An arginine on a β-strand of acylphosphatase was the most distinctive residue of this site, a positive charge followed closely by three glutamates. A tyrosine on another strand and one face of a helix completed the surface offered to the binder, an antibody Fv.

Target sequence: MKKRLEAKVYGRVQVVMFRDFTQRNARKLGLTGFARNETDGTVWVVAEGEEEKLKLLLAKLNRGPMFARVEEVEIEWKEPSGKFRDFAIEYAN

Starting Fv: VH: QVQLVQSGAEVKKPGASVKVSCKAFGYTFTHRGLHWVRQAPGQGLEWVGWILPRYDRTRYAQKFQGRVTMTRDTSISTAYMELSRLRSDDTAVYYCARAHANLGKAFDSWGQGTMVTVSS VL: DIQMTQSPSSVSASVGDRVTIACQASQYIYNFLNWYQQRPGKAPQLLIYKASSLQSGVPSRFSGSGSGTDFTLTINSLQPEDFATYYCQQNYSAPLTFGGGTKLEIK

Computed backbone of the complex, before any changes:
């Protein structure tokens, strides 16, 4: 069943290749969406795909890449938009 | 040595409020989440909520939403939990506990606990 | 919310016995499962994190296993100081939830 996972990742999660880590894992899992650094120092992740694969991605986000300190991952489950064709790294202003 | 030191026991009447403090030692206060967990006499553990001190970001269990407020003062490395409109079933030991970063947020350090007794 | 179900609720055993405690999650939590020991009158203490990783200072007679929804804490060669209540806890998603506890009584 396809779902949408929205996640806000708190901690030392910028400048540690977190978005790259997220993209690599999402692509391996066949998920679409994006990861973006936020001005408050967090990483925003939107992922769509099979619920079981989204749960695997969530496990990866809680662990983070080497050198990340993941303090919390706050999530919401939503209905998928269907508008993503790949998993991208987005840049905020 | 990591240590969480809580304020002393409180006896309250129904309808009152209580504010429990938790002072952190031995680590950078703003680098870890702090959780509050309570335990009624003879019962199991119940998660109340968390605060991320760096962000002043809080999340409360639905059961406590509207009655609990978690705050902190980073200048003295202290977190607070205030529970209002107390009822007799709020009688419990209230613990603060530090979350481990990254690895599943295990509670790797606990305060000694604060007994809050609500009786008429 | 993720419900955690522990079994048994209590167990009596002799020094030297092997004891197992089970914990089941209501949904898949991977290895985001921790175990705590709480001695009478004391705060809980972390024994095991990530389902199977032993916290520093915890004796090797304690071990954890499982992933997904079914988890086990094992105490090999039970010692008198192991008289306590044991709790599992999921930390996969908020609200963080605990099992109901297993009280271990030494015969």
């Amino acid at each position: 069943m396809k779902k949408r996972l929205e996640a806000k990742v708190y901690g030392r999660v910028q400048v540690v290749m977190f978005r790259d880590f997220t993209q690599r894992n999402a692509r391996k899992l066949g998920l679409t969406g994006f990861a973006r650094n936020e001005t408050d120092g967090t990483v925003w992740v939107v992922a769509e795909g099979e619920e079981e694969k989204l749960k695997l991605l969530l496990a990866k986000l809680n662990r983070g890449p080497m050198f990340a300190r993941v303090e919390e991952v706050e999530i919401e489950w939503k209905e998928p938009s269907g508008k993503f064709r790949d998993f991208a790294i987005e840049y905020a202003n | 040595q990591v240590q969480l030191v809580q304020s002393g026991a409180e006896v309250k009447k129904p309808g009152a409020s209580v504010k429990v403090s938790c002072k952190a030692f031995g680590y950078t206060f703003t680098h870890r989440g702090l959780h509050w967990v309570r335990q009624a006499p003879g019962q199991g553990l119940e998660w109340v909520g968390w605060i991320l001190p760096r962000y002043d970001r809080t999340r409360y269990a639905q059961k406590f939403q509207g009655r609990v407020t978690m705050t902190r003062d980073t200048s003295i490395s202290t977190a607070y939990m205030e529970l209002s409109r107390l009822r007799s079933d709020d009688t419990a030991v209230y613990y603060c506990a530090r979350a481990h970063a990254n690895l599943g947020k295990a509670f790797d350090s606990w305060g000694q606990g604060t007994m809050v007794t609500v009786s008429s | 919310d993720i419900q955690m179900t522990q079994s048994p609720s209590s167990v009596s055993a002799s020094v030297g016995d092997r004891v197992t405690i089970a914990c089941q999650a209501s949904q898949y939590i991977y290895n985001f499962l921790n175990w705590y020991q709480q001695r009478p009158g004391k705060a809980p203490q972390l024994l095991i994190y990530k389902a199977s990783s032993l916290q520093s200072g915890v004796p090797s007679r304690f071990s954890g296993s499982g992933s997904g929804t079914d988890f086990t804490l094992t105490i090999n060669s039970l010692q008198p100081e192991d008289f306590a209540t044991y709790y599992c806890q999921q930390n996969y998603s908020a609200p963080l939830t605990f099992g109901g506890g297993t009280k271990l009584e030494i015969k």

All structures and binding outcomes here were predicted by computer, and none was measured. Numbering runs sequentially along each chain; antibody residues are marked VH or VL, and unmarked residues belong to the target. Each design was compared with the baseline, the best one up to that point.

## Design 1: VH 55 and VH 105

The edits were VH tyrosine 55 to lysine and VH lysine 105 to histidine. The tyrosine, in CDR-H2, had rested against Tyr10 and Thr42 and hydrogen-bonded to the Gly11 backbone, while the CDR-H3 lysine had bonded to Asn62. Computed binding went down sharply. No reliable bound structure emerged, and the loss could not be assigned to either edit.

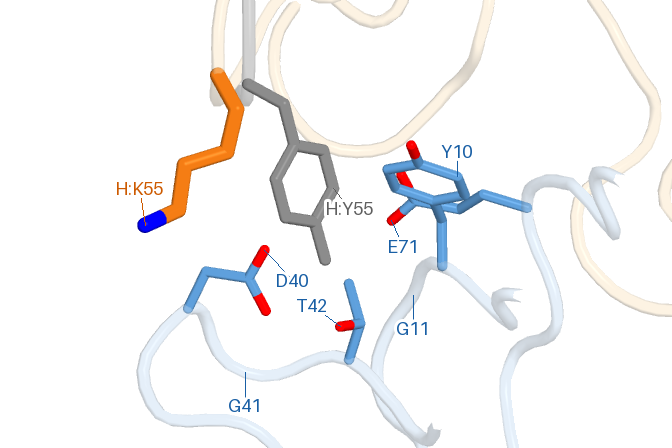
VH tyrosine 55 (gray) to lysine (orange), overlaid on the earlier pose, with target Tyr10, Gly11 and Thr42 in blue. In every panel, a dashed line is a polar contact in that particular model; the description keeps to bonds found in a majority of the models.

## Design 2: VH 55 and VL 93

This design changed VH tyrosine 55 to arginine, again beside Tyr10, and VL serine 93 to glycine, at a CDR-L3 position with no lasting target contact. The pair was predicted to destabilize the complex greatly. The Fv could not be placed with confidence; loss of the aromatic ring was a plausible cause, though the glycine may also have loosened its loop.

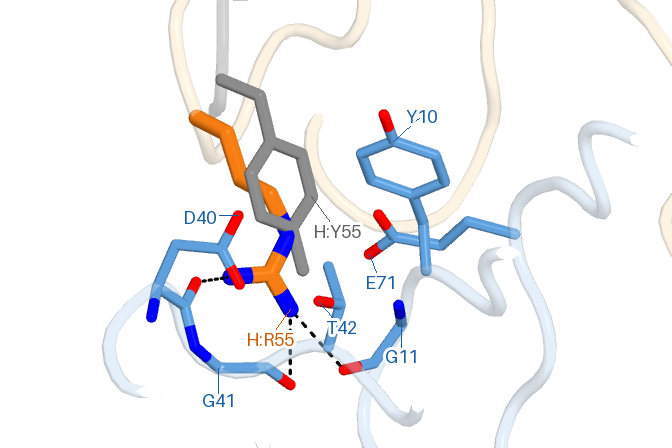
VH tyrosine 55 to arginine, near target Tyr10, Gly11 and Thr42.

## Design 3: VL 30

The single edit was VL tyrosine 30 to arginine. This CDR-L1 ring had lain against Lys55, Leu56 and Ala59 on the helix, hydrogen-bonding to the backbone of the first two. The edit was predicted to be severely damaging and left no dependable pose. An added positive charge probably suited a helix bearing Lys55 and Arg63 poorly.

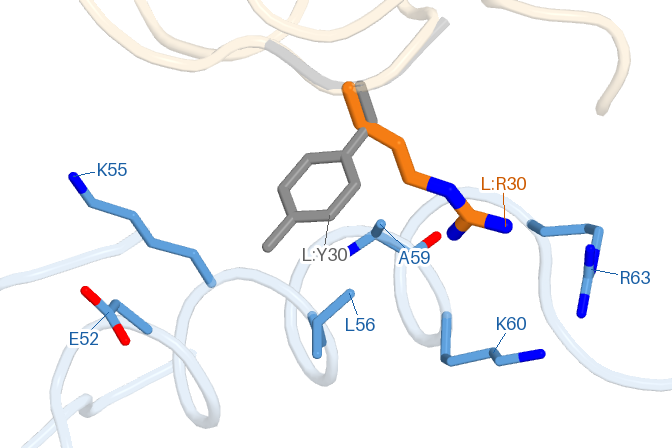
VL tyrosine 30 to arginine, overlaid on the earlier pose beside target Lys55, Leu56, Ala59 and Arg63.

## Design 4: VH 105

Changing VH lysine 105 to phenylalanine replaced the side chain that had hydrogen-bonded to Asn62. Computed binding fell steeply, and the bound arrangement became uncertain. The position likely needed a flexible, charged hydrogen-bond donor, a role phenylalanine could not fill.

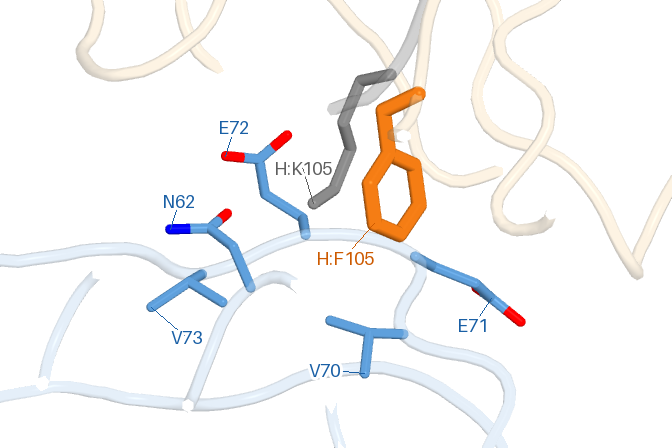
VH lysine 105 to phenylalanine, overlaid on the earlier pose near target Asn62, Glu71 and Glu72.

## Design 5: VH 31 and VL 30

The edits were VH histidine 31 to aspartate and VL tyrosine 30 to serine. The CDR-H1 histidine had leaned on Arg69 and bonded to it through its own backbone; the tyrosine had covered Lys55, Leu56 and Ala59. The pair was predicted to improve binding greatly, and both edits entered the baseline.

The new residues made only glancing contacts, the aspartate with Arg69 and Glu71 and the serine with Ala59. Elsewhere, VH His35 gained a hydrogen bond to Glu72, and VL Tyr28 settled against Lys55 and Leu56. The serine may have made room for this fit while the aspartate complemented Arg69, but their contributions were not separated.

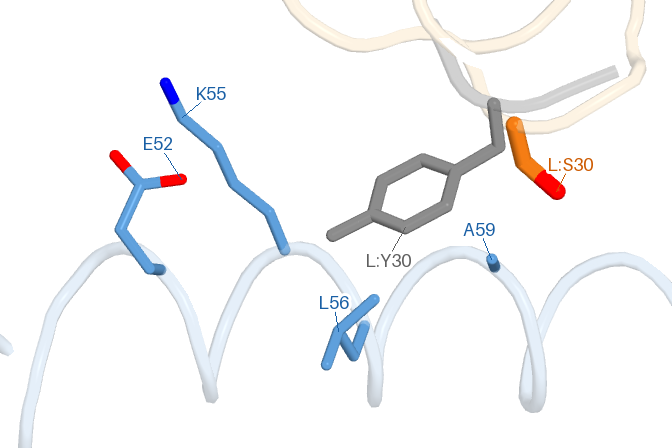
VL tyrosine 30 to serine, beside target Lys55, Leu56 and Ala59.

## Design 6: VH 57 and VH 59

Two CDR-H2 edits came together: VH arginine 57 to tryptophan and VH arginine 59 to tyrosine. Both arginines had formed salt bridges with Glu74, and VH Arg57 had also packed against and hydrogen-bonded to Tyr10. The edits were predicted to impair binding severely. No trustworthy pose remained, possibly because Glu74 had lost both countercharges.

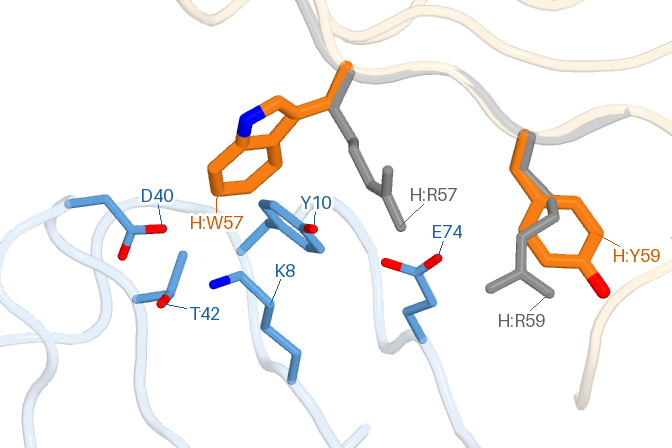
VH arginine 57 to tryptophan and VH arginine 59 to tyrosine, overlaid on the earlier pose near target Tyr10 and Glu74.

## Design 7: VH 31 and VH 57

This design combined VH aspartate 31 to glutamate with VH arginine 57 to glycine. The aspartate had grazed Arg69 and Glu71, whereas the arginine had engaged Tyr10 and Glu74. Computed binding dropped far below the baseline, with no clear pose. Removing the well-connected arginine seemed the likelier cause, although neither edit was tested alone.

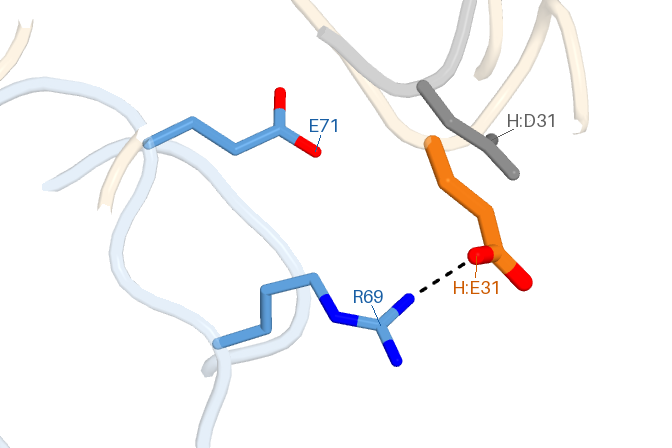
VH aspartate 31 to glutamate, near target Arg69 and Glu71.

## Design 8: VH 101

The edit was VH alanine 101 to serine, where a CDR-H3 methyl group had touched Arg69. It was predicted to be tolerated, with essentially unchanged binding, and was not carried forward. Serine kept the same contact, suggesting that a hydroxyl fitted but found nothing useful to do.

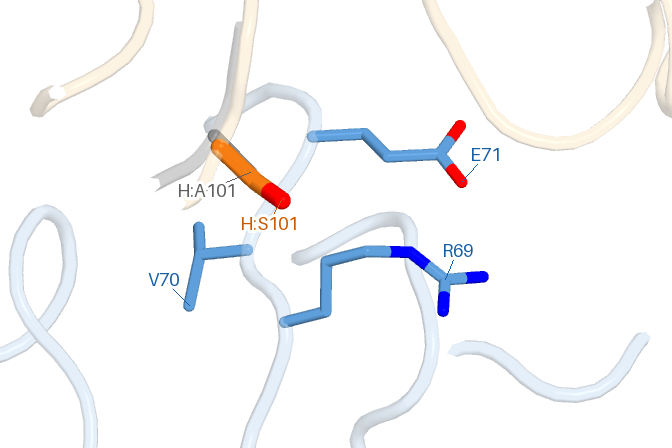
VH alanine 101 to serine, beside target Arg69, Val70 and Glu71.

## Design 9: VL 30

Changing VL serine 30 to isoleucine enlarged a residue that had only brushed Ala59. This was predicted to destabilize the complex strongly. Isoleucine reached Leu56, and VH Arg54 and VH Asn102 gained contacts, but VL Tyr28 left Lys55, VH His35 lost its bond to Glu72, and VH Lys105 came off Glu71. The branched side chain may have shifted the whole Fv into a poorer fit.

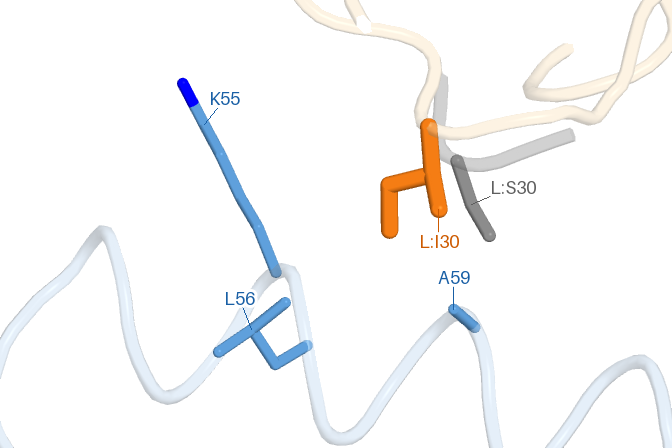
VL serine 30 to isoleucine, near target Lys55, Leu56 and Ala59.

## Design 10: VH 31 and VH 57

Here VH aspartate 31 to glutamate, on the fringe of Arg69 and Glu71, accompanied VH arginine 57 to threonine, at the contact with Tyr10 and Glu74. Computed binding went down heavily, and no pose was convincing. Short, neutral threonine presumably could not replace the arginine, though the glutamate remained a possible contributor.

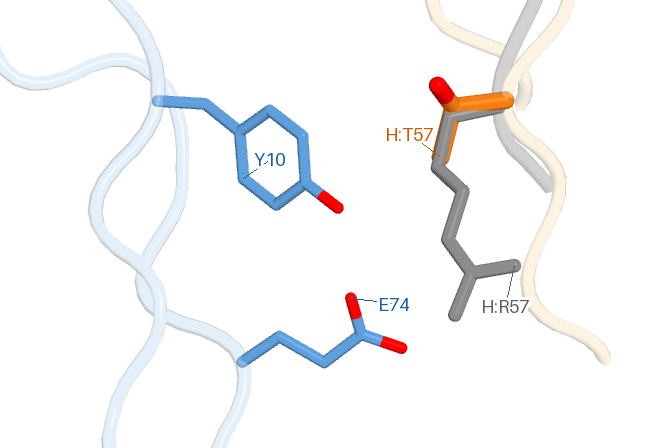
VH arginine 57 to threonine, overlaid on the earlier pose beside target Tyr10 and Glu74.

## Design 11: VL 92

The edit was VL tyrosine 92 to phenylalanine, in CDR-L3. The tyrosine had lain on Leu58 and Ala59, hydrogen-bonded to the Lys55 backbone, and bonded through its own backbone to Asn62. The change was predicted to be advantageous and joined the baseline.

Phenylalanine kept all but the bond to Lys55, a residue that VL Gln27 now hydrogen-bonded. VH Trp50 reached Glu74 and VH Arg59 bonded to the Ile75 backbone, while VH Arg57 lost its hydrogen bond to Tyr10 and VL Phe32 left Ala59. The ring apparently mattered more than its hydroxyl on this nonpolar patch.

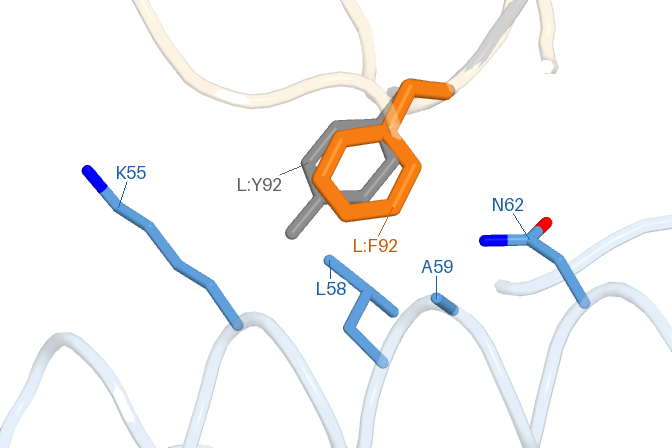
VL tyrosine 92 to phenylalanine, with target Lys55, Leu58, Ala59 and Asn62.

## Design 12: VH 101

Changing VH alanine 101 to glutamine lengthened the side chain resting on Arg69. The edit was predicted to be highly damaging. Glutamine added packing and a backbone hydrogen bond at Val70, but the contacts just gained by VH Trp50, VH Arg59 and VL Gln27 disappeared. Since serine had been tolerated, size was the likely problem.

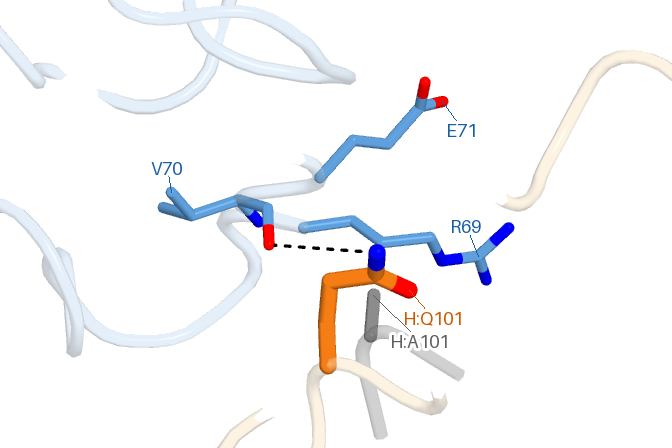
VH alanine 101 to glutamine, beside target Arg69, Val70 and Glu71.

## Design 13: VH 59

The edit was VH arginine 59 to tryptophan, replacing a hydrogen-bond donor to the Ile75 backbone. Computed binding stayed about level, so the baseline was retained. Tryptophan packed against Glu74 while VH Trp50 lost that contact, apparently an even trade. This hinted that VH position 57 had mattered more in design 6, although the substitution and baseline differed.

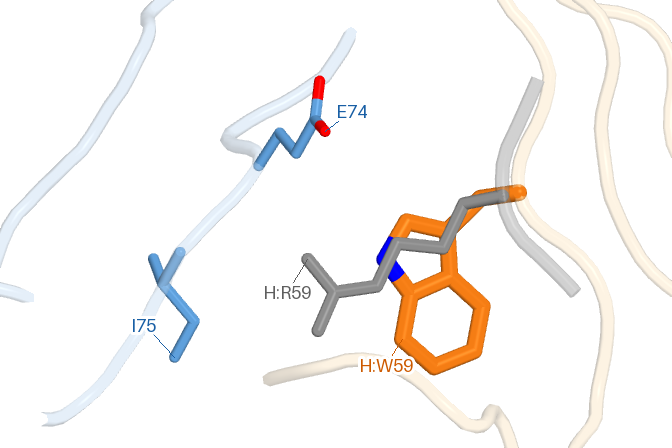
VH arginine 59 to tryptophan, near target Glu74 and Ile75.

## Design 14: VH 55

This design changed VH tyrosine 55 to leucine, at the contact with Tyr10, Thr42 and the Gly11 backbone. It was predicted to impair binding greatly. Leucine retained only Tyr10, several contacts elsewhere were lost, and VH Arg57 came close to the similarly charged Lys8. Together with the lysine and arginine designs, this suggested a need for tyrosine's flat ring and hydrogen-bonding tip.

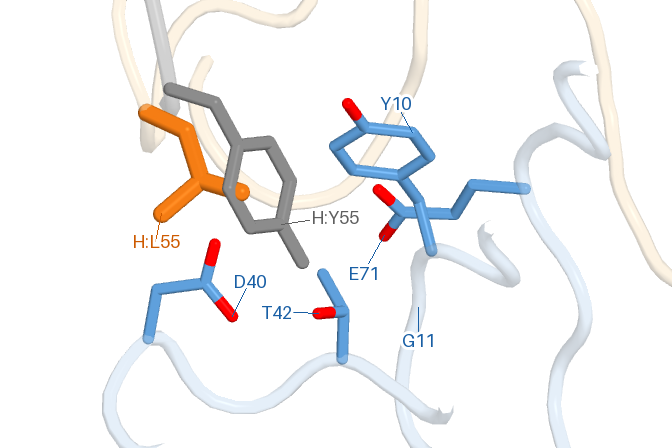
VH tyrosine 55 to leucine, with target Tyr10, Gly11 and Thr42.

## Design 15: VH 32

Changing VH arginine 32 to aspartate reversed a CDR-H1 charge lying close to Arg69. The edit was predicted to stabilize the complex and was carried forward. Aspartate formed a salt bridge with Arg69, which also gained hydrogen bonds with VH His100 and the VH Asp31 backbone, while VH Arg54 paired with Glu71. Turning repulsion into attraction probably let the loops close around Arg69.

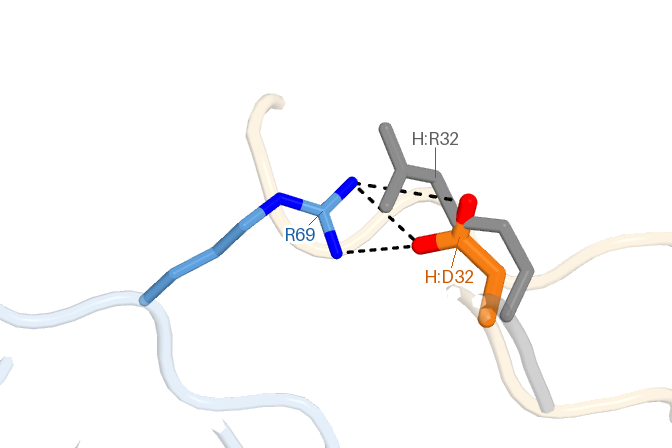
VH arginine 32 to aspartate, beside target Arg69.

## Design 16: VH 102

The edit was VH asparagine 102 to aspartate, at a CDR-H3 residue that had hydrogen-bonded to Arg69. It was predicted to be neutral for binding, and the baseline stood. A salt bridge replaced the hydrogen bond, perhaps adding little because VH Asp32 already supplied a countercharge.

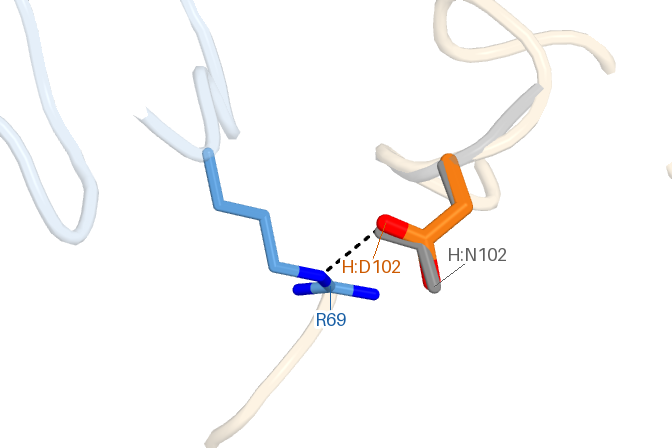
VH asparagine 102 to aspartate, beside target Arg69.

## What the predictions favored

Design 15 was the best overall, with computed binding far above the start. It carried VH Asp31, VH Asp32, VL Ser30 and VL Phe92.

Final Fv: VH: QVQLVQSGAEVKKPGASVKVSCKAFGYTFTDDGLHWVRQAPGQGLEWVGWILPRYDRTRYAQKFQGRVTMTRDTSISTAYMELSRLRSDDTAVYYCARAHANLGKAFDSWGQGTMVTVSS VL: DIQMTQSPSSVSASVGDRVTIACQASQYISNFLNWYQQRPGKAPQLLIYKASSLQSGVPSRFSGSGSGTDFTLTINSLQPEDFATYYCQQNFSAPLTFGGGTKLEIK

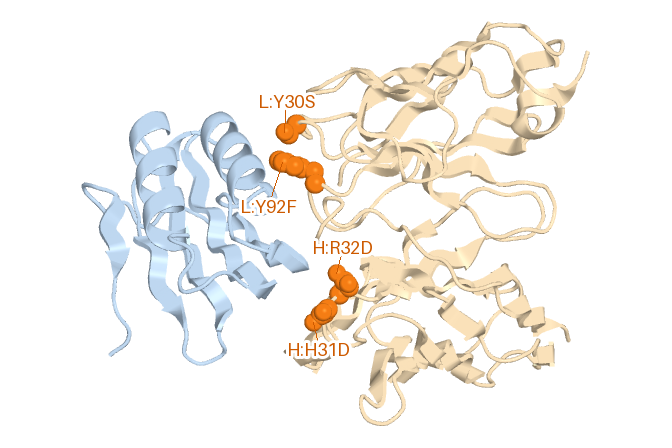
The whole final complex, with the target pale blue, the binder pale orange and side chains differing from the start as orange spheres.

Around Arg69, the predictions favored an acidic VH 32, a small VH 101 and polar partners at VH 100 and VH 102. Along the strands, they favored VH Tyr55 against Tyr10, supported by packing from VH Trp50 and VH Leu52, with VH Arg54, VH Lys105 and VH Arg57 meeting Glu71, Glu72 and Glu74, respectively. VH 59 was more permissive. On the helix, they favored aromatic rings at VL 28, VL 32 and VL 92, with a small serine at VL 30.

They argued against a positive charge at VH 32, a long side chain at VH 101, arginine or isoleucine at VL 30, and replacing VH Tyr55, VH Lys105 or, less certainly, VH Arg57.